Student: The target is a YtkA-like domain-containing protein from Actinomycetes, possibly a single domain of it.

Target sequence: MKVAGTRYTVTVLPADPVEVWVTSGRVEAVTLAAVMPSMGHARPPVGTVQADVGRFVAEEDMFAMDGVWELSITLSGAQGREVITFSAVIST

Starting nanobody: QVQLVESGGGSVQAGGSLRLSCAASGRTSSIPTMAWFRQAPGKERENVAVILLKSGYTYYAESVKGRFTISRDNAKNTVYLQMNSLKPEDTAVYYCAAFQRSNGNITKASTYDYWGQGTQVTVSS

Computed backbone of the complex, before any changes:
Amino acid sequence: MKVAGTRYTVTVLPADPVEVWVTSGRVEAVTLAAVMPSMGHARPPVGTVQADVGRFVAEEDMFAMDGVWELSITLSGAQGREVITFSAVIST
Amino acid sequence: QVQLVESGGGSVQAGGSLRLSCAASGRTSSIPTMAWFRQAPGKERENVAVILLKSGYTYYAESVKGRFTISRDNAKNTVYLQMNSLKPEDTAVYYCAAFQRSNGNITKASTYDYWGQGTQVTVSS
């Protein structure tokens, strides 16, 4: 799933473990957040580890149930900080 | 604050198998990542396999993919490396490692805060 902000472009695998692959820009840190709009509950943010240059993997599972989630990706790097937000349907 | 102890090393003929264990003790509750590294004489320490302890996500170096399996037993604070189809080029001292930081590169030795003493694996032809 491709998503783009003004500074960074990423491919997101929106299934546990969530992966973020940076395709444009140099990123040093990625933090993930998710909320189910139908439940109105935000979960605590999830950190990532870097499995390869520009490939970030969530440190823990993010999706407690199937449904529509709003994901927020916070990217920090050489081009500054950006948050990219999008919706995904999660089926486990 | 975290101690890691490897075991299970030894000598084996090419094509054989070994299982390494790494027992963690101390302040282990916040460790998100554990890994195996290896170092052959005259070479830099290189990543072999990584496991994220909360999710079970695994990563393997290309040279061992399909032959080695990393696994965990969180109840025992222990990580394993099953090594099958061993080759002479797998001969090295194998180290268990752990780190607590977010955003660290899991394949770089400099990311890891805690290290075991190492266990020798020797594969003869």

Every structure and outcome here comes from computational prediction, with no binding measurements behind it.

Numbering sequentially along each chain, the first round gives the binder threonine in place of Tyr57 and glutamine in place of Asn105. What happens?

Tutor: The pair is expected to enhance affinity, and both substitutions carry forward. In CDR2, Tyr57 rests against the target's Pro17 and Val57 and hydrogen bonds to its Arg55, whereas threonine only grazes Pro17. In CDR3, the longer glutamine lies against target Gln50, which asparagine hardly reaches.

Elsewhere, binder Pro32 meets target Glu59, binder Tyr59 meets target Ala51, and binder Asn103 adds a backbone hydrogen bond to Gln50, while binder Ser102 loses its bond to Glu59. The gains may outweigh the losses, but neither substitution can take sole credit.

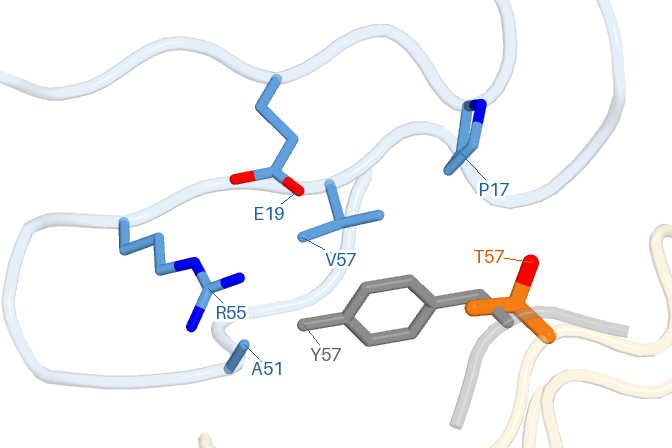
Threonine (orange) in place of binder Tyr57 (gray), with target Pro17, Arg55 and Val57 in blue. Here and below, any dashes link polar atoms that lie close in one sampled model; only those that persist from model to model count as bonds in the text.

Student: What about alanine in place of the binder's Thr33 and serine in place of its Thr111?

Tutor: That is predicted to be harmful, so both threonines stay. Thr33 in CDR1 brushes target Val49, while alanine makes no lasting contact, and neither does either residue at 111. Binder Pro32 gains contact with Val49, but binder Asn103 loses its packing against target Ala29 and its hydrogen bonds to the backbones of target Val30 and Thr48. This suggests an indirect disturbance of CDR3.

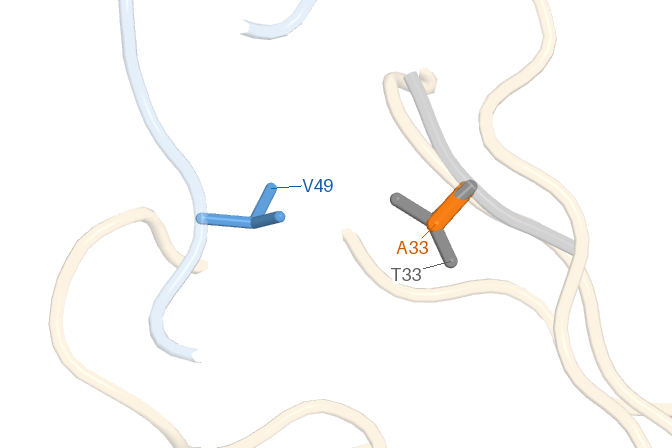
Alanine in place of binder Thr33, with target Val49.

Student: Next the binder takes aspartate in place of Pro32 and lysine in place of Gly104.

Tutor: These are expected to reduce affinity sharply. In the best design so far, Pro32 touches target Glu59, and Gly104 pairs backbone to backbone with target Gln50. The variant has no reliable placement on the target. Aspartate might repel Glu59, though its effect cannot be separated from the lysine's.

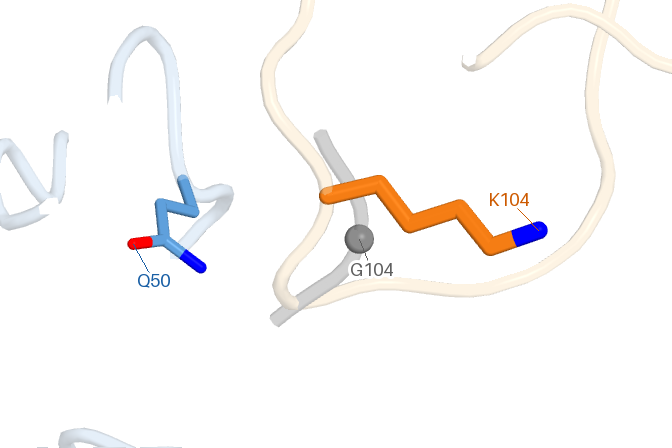
Lysine in place of binder Gly104, with target Gln50.

Student: How does the binder fare with tyrosine in place of Leu52 and phenylalanine in place of Ser55?

Tutor: The round is predicted to be very harmful. These CDR2 residues sit against target Val49 and Glu60, respectively. Two aromatic rings may be too bulky there, but the modelled complex is too uncertain to show their contacts.

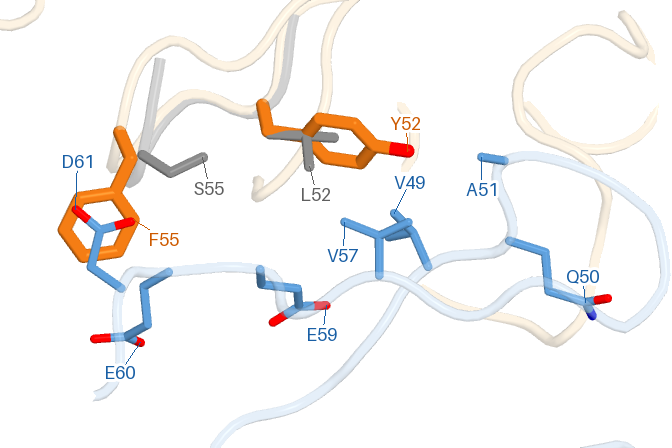
Tyrosine in place of binder Leu52 and phenylalanine in place of Ser55, overlaid on the earlier pose with target Val49 and Glu60.

Student: And glutamate in place of Gly104 with tryptophan in place of Gln105, both in CDR3?

Tutor: They are expected to reduce affinity greatly. Both original residues engage target Gln50, glycine through its backbone and glutamine by packing, and no trustworthy arrangement emerges for the variant. Added charge or bulk could upset that pairing.

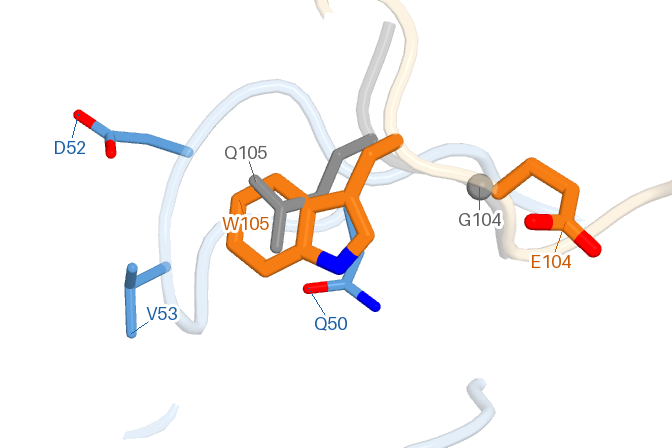
Glutamate in place of binder Gly104 and tryptophan in place of Gln105, with target Gln50, Asp52 and Val53.

Student: What follows from tyrosine in place of Ser102 and methionine in place of Ile106 in the same loop?

Tutor: This is predicted to be strongly harmful. Ser102 only skims target Thr48 and Glu59, but Ile106 lies across target Val49, Gln50 and Ala51 and shares a backbone hydrogen bond with Gln50. The new contacts are unresolved. Flexible methionine may fit that strand less well, or tyrosine may crowd the loop.

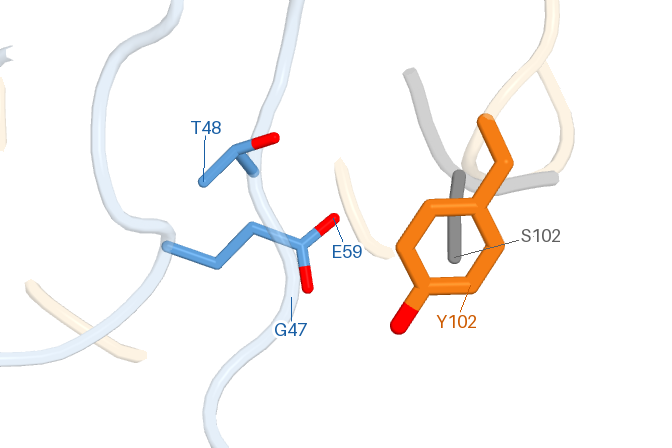
Tyrosine in place of binder Ser102, with target Gly47, Thr48 and Glu59.

Student: Suppose the binder has leucine in place of Phe99 and valine in place of Gly104.

Tutor: That combination is predicted to be helpful and becomes the best design so far. Leucine touches target Val49 more lightly than phenylalanine does, valine keeps the backbone bond to target Gln50, and binder Ser102 regains its hydrogen bond to target Glu59. Valine favors an extended backbone and may steady the pairing, although leucine could also contribute. Evidently position 104 need not be glycine.

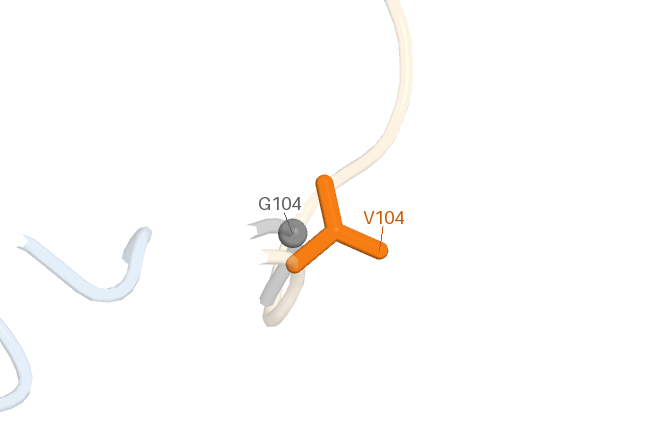
Valine in place of binder Gly104, with no target residue near enough to draw.

Student: What of lysine in place of the binder's Pro32 and valine in place of its Ile106?

Tutor: Together they are expected to reduce affinity substantially. Lysine trades proline's packing for a salt bridge with target Glu59. Valine keeps the contact with target Val49 and the backbone bond to target Gln50 but, one carbon smaller, no longer packs against Gln50 or neighboring Ala51. A salt bridge, often worth little near water, may not repay that loss.

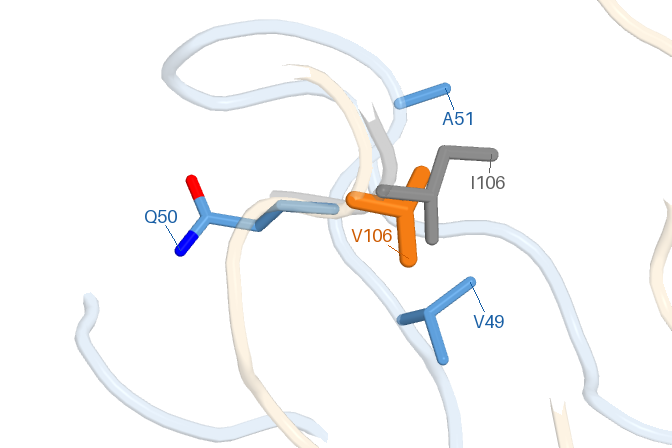
Valine in place of binder Ile106, with target Val49, Gln50 and Ala51.

Student: The next round gives the binder alanine in place of Thr33 and asparagine in place of Gln105.

Tutor: It is predicted to be harmful. Alanine again gives up the light touch on target Val49. Asparagine merely grazes target Gln50, Asp52 and Val53, where glutamine rests on Gln50, and binder Ile106 also loses its packing there. Thinner coverage of this strand is a plausible cause.

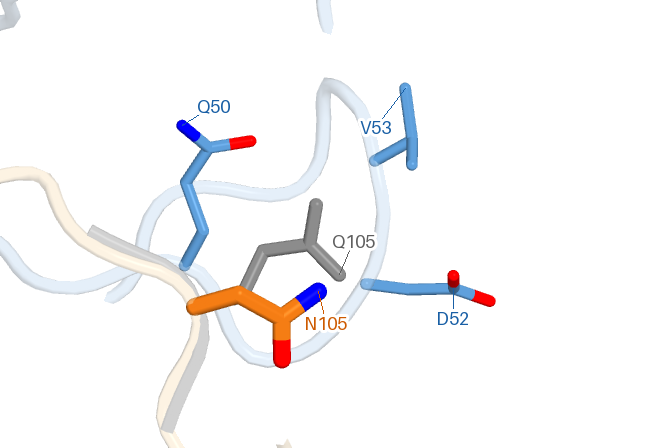
Asparagine in place of binder Gln105, with target Gln50, Asp52 and Val53.

Student: How about isoleucine in place of binder Leu52, with leucine in place of Asn103?

Tutor: Those are expected to reduce affinity severely, and the binder's position becomes uncertain. Leu52 contacts target Val49. Asn103 sits against target Ala29 and hydrogen bonds to target Val30, Thr48 and Gln50. Leucine is similar in size to asparagine but lacks its amide, so it probably cannot sustain that whole network.

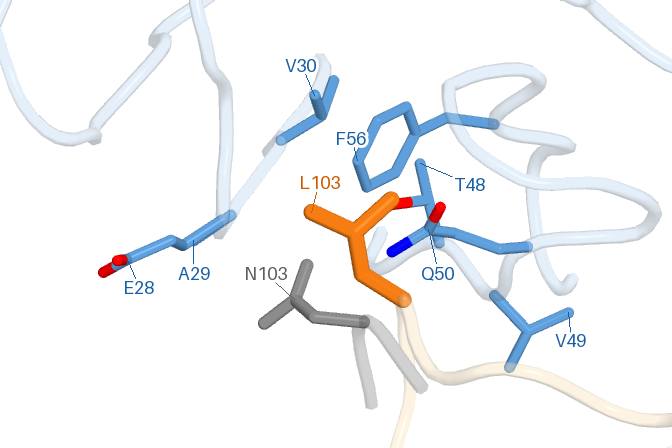
Leucine in place of binder Asn103, overlaid on the earlier pose with target Ala29, Val30, Thr48 and Gln50.

Student: And asparagine in place of binder Leu52, with valine in place of Ile106?

Tutor: That pair is predicted to be highly harmful. Both original side chains press against target Val49. Making one polar and shortening the other could strip its hydrophobic cover, though there is no dependable complex to confirm this.

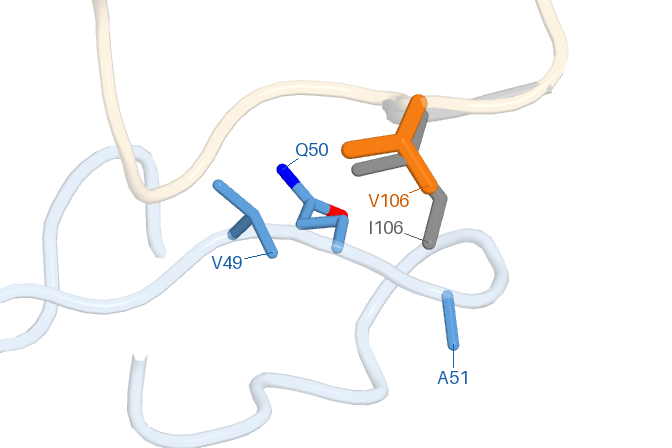
Valine in place of binder Ile106, overlaid on the earlier pose with target Val49, Gln50 and Ala51.

Student: At those same positions, what do valine in place of Leu52 and leucine in place of Ile106 do?

Tutor: They too are expected to reduce affinity by a wide margin, leaving no clear binding arrangement. Both remain hydrophobic, so the fit around target Val49 seems to depend on length and branching as well.

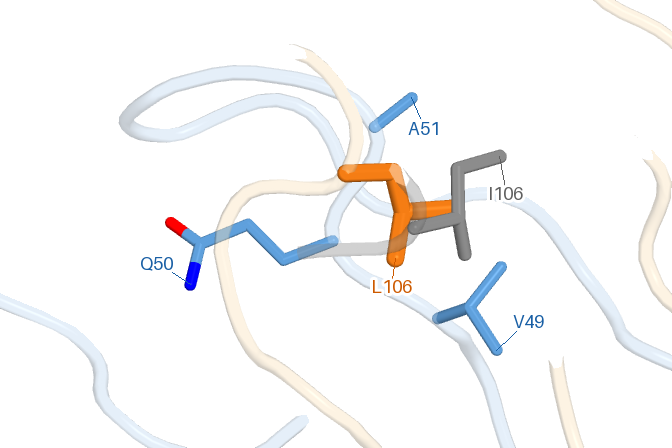
Leucine in place of binder Ile106, with target Val49, Gln50 and Ala51.

Student: Now CDR3 gets leucine in place of Asn103 and isoleucine in place of Thr107.

Tutor: This round is predicted to be very harmful, and its contacts cannot be assigned. Thr107 has only a glancing contact with target Ala51, so losing the hydrogen-bonding amide of Asn103 is the likelier cause, though that substitution is not tested alone.

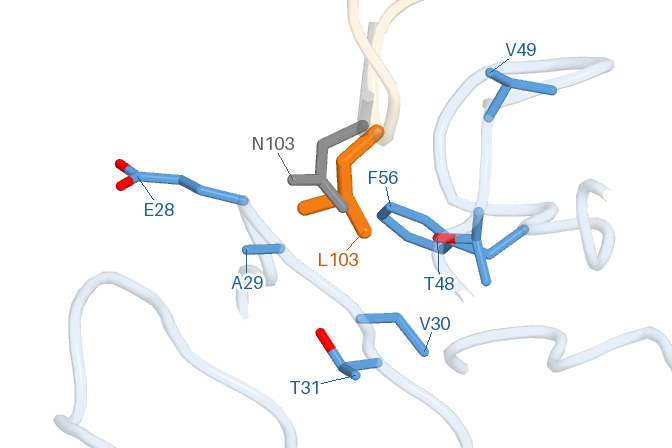
Leucine in place of binder Asn103, overlaid on the earlier pose with target Ala29, Val30 and Thr48.

Student: What happens with isoleucine in place of the binder's Pro32 and leucine in place of its Gln100?

Tutor: These are expected to enhance affinity, and both are kept. Isoleucine lies against target Glu59 as proline does, and neither residue at 100 holds a steady target contact. Binder Asn103 even loses one hydrogen bond to target Thr48, while keeping their backbone pairing. The contacts do not explain this gain.

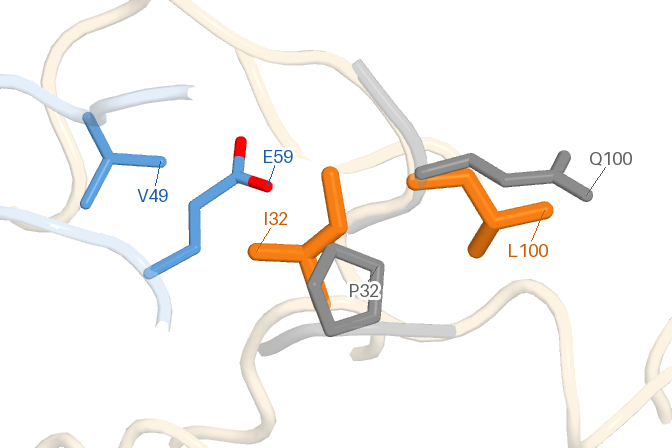
Isoleucine in place of binder Pro32 and leucine in place of Gln100, with target Val49 and Glu59.

Student: Then leucine in place of binder Ile32 and asparagine in place of Gln105?

Tutor: That is predicted to be strongly harmful. Ile32 and Gln105 rest against target Glu59 and Gln50, respectively, and the variant cannot be placed with confidence. Asparagine's poor reach in earlier designs may matter again, as may the altered branching at 32.

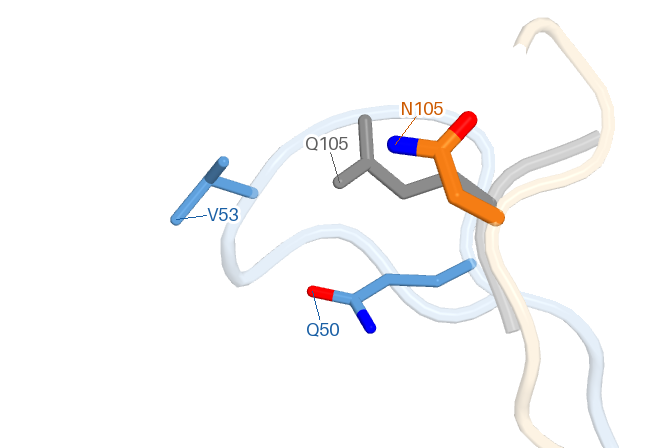
Asparagine in place of binder Gln105, with target Gln50 and Val53.

Student: And tyrosine in place of binder Arg101, with leucine in place of Ile106?

Tutor: They are expected to reduce affinity steeply, with no reliable picture of the new contacts. Arg101 scarcely reaches target Val49, while Ile106 spans target Val49 to Ala51. Leucine may fit that stretch poorly, but a cost from tyrosine cannot be excluded.

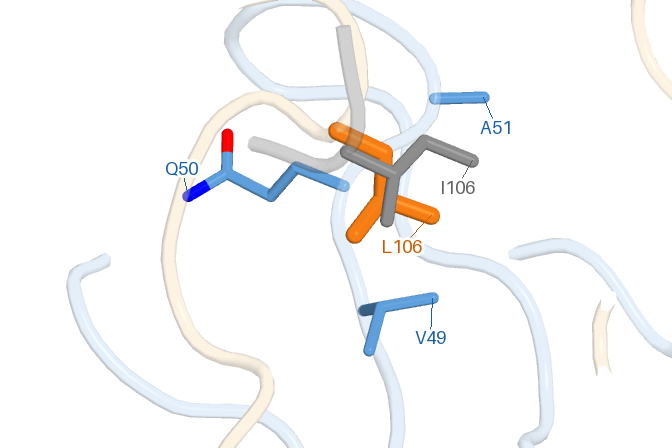
Leucine in place of binder Ile106, overlaid on the earlier pose with target Val49, Gln50 and Ala51.

Student: Which design comes out best overall?

Tutor: The one carrying Ile32, Thr57, Leu99, Leu100, Val104 and Gln105. Together these substitutions are expected to enhance affinity greatly over the start, and the interface is modelled with confidence.

Final nanobody: QVQLVESGGGSVQAGGSLRLSCAASGRTSSIITMAWFRQAPGKERENVAVILLKSGTTYYAESVKGRFTISRDNAKNTVYLQMNSLKPEDTAVYYCAALLRSNVQITKASTYDYWGQGTQVTVSS

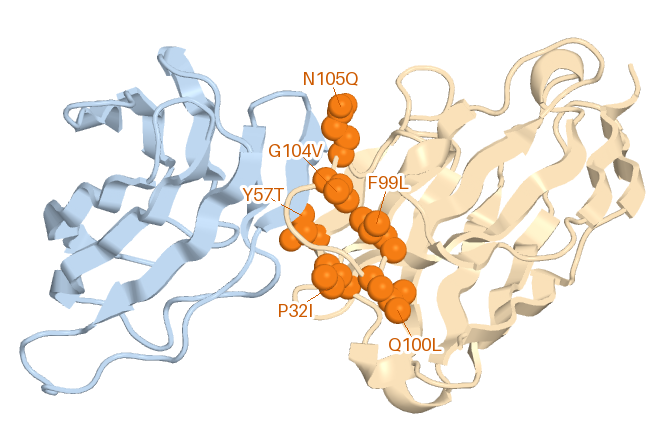
The whole final complex, with the target pale blue, the binder pale orange and side chains that differ from the start as orange spheres.

Student: So what does this target want from a binder?

Tutor: The predictions favor a CDR3 that pairs its backbone with the target strand from Thr48 to Ala51. On the binder, that means a hydrogen-bonding asparagine at 103, a compact uncharged residue such as valine at 104, glutamine's reach at 105 and isoleucine's shape at 106, with Leu52 helping to cover target Val49.

Around this core, binder Ile32 and Ser102 meet target Glu59, while binder Lys54 forms a salt bridge with target Glu60, which the binder's small Ser55 also touches. Binder Thr57 rests on target Pro17, and binder Tyr59 on target Ala51 and Val57.

Because the substitutions come in pairs, individual preferences remain inferences. Still, the predictions disfavor every variant that replaces the binder's Thr33, Leu52, Asn103 or Ile106, adds charge at 32 or 104, or puts an aromatic ring at 55, 101, 102 or 105.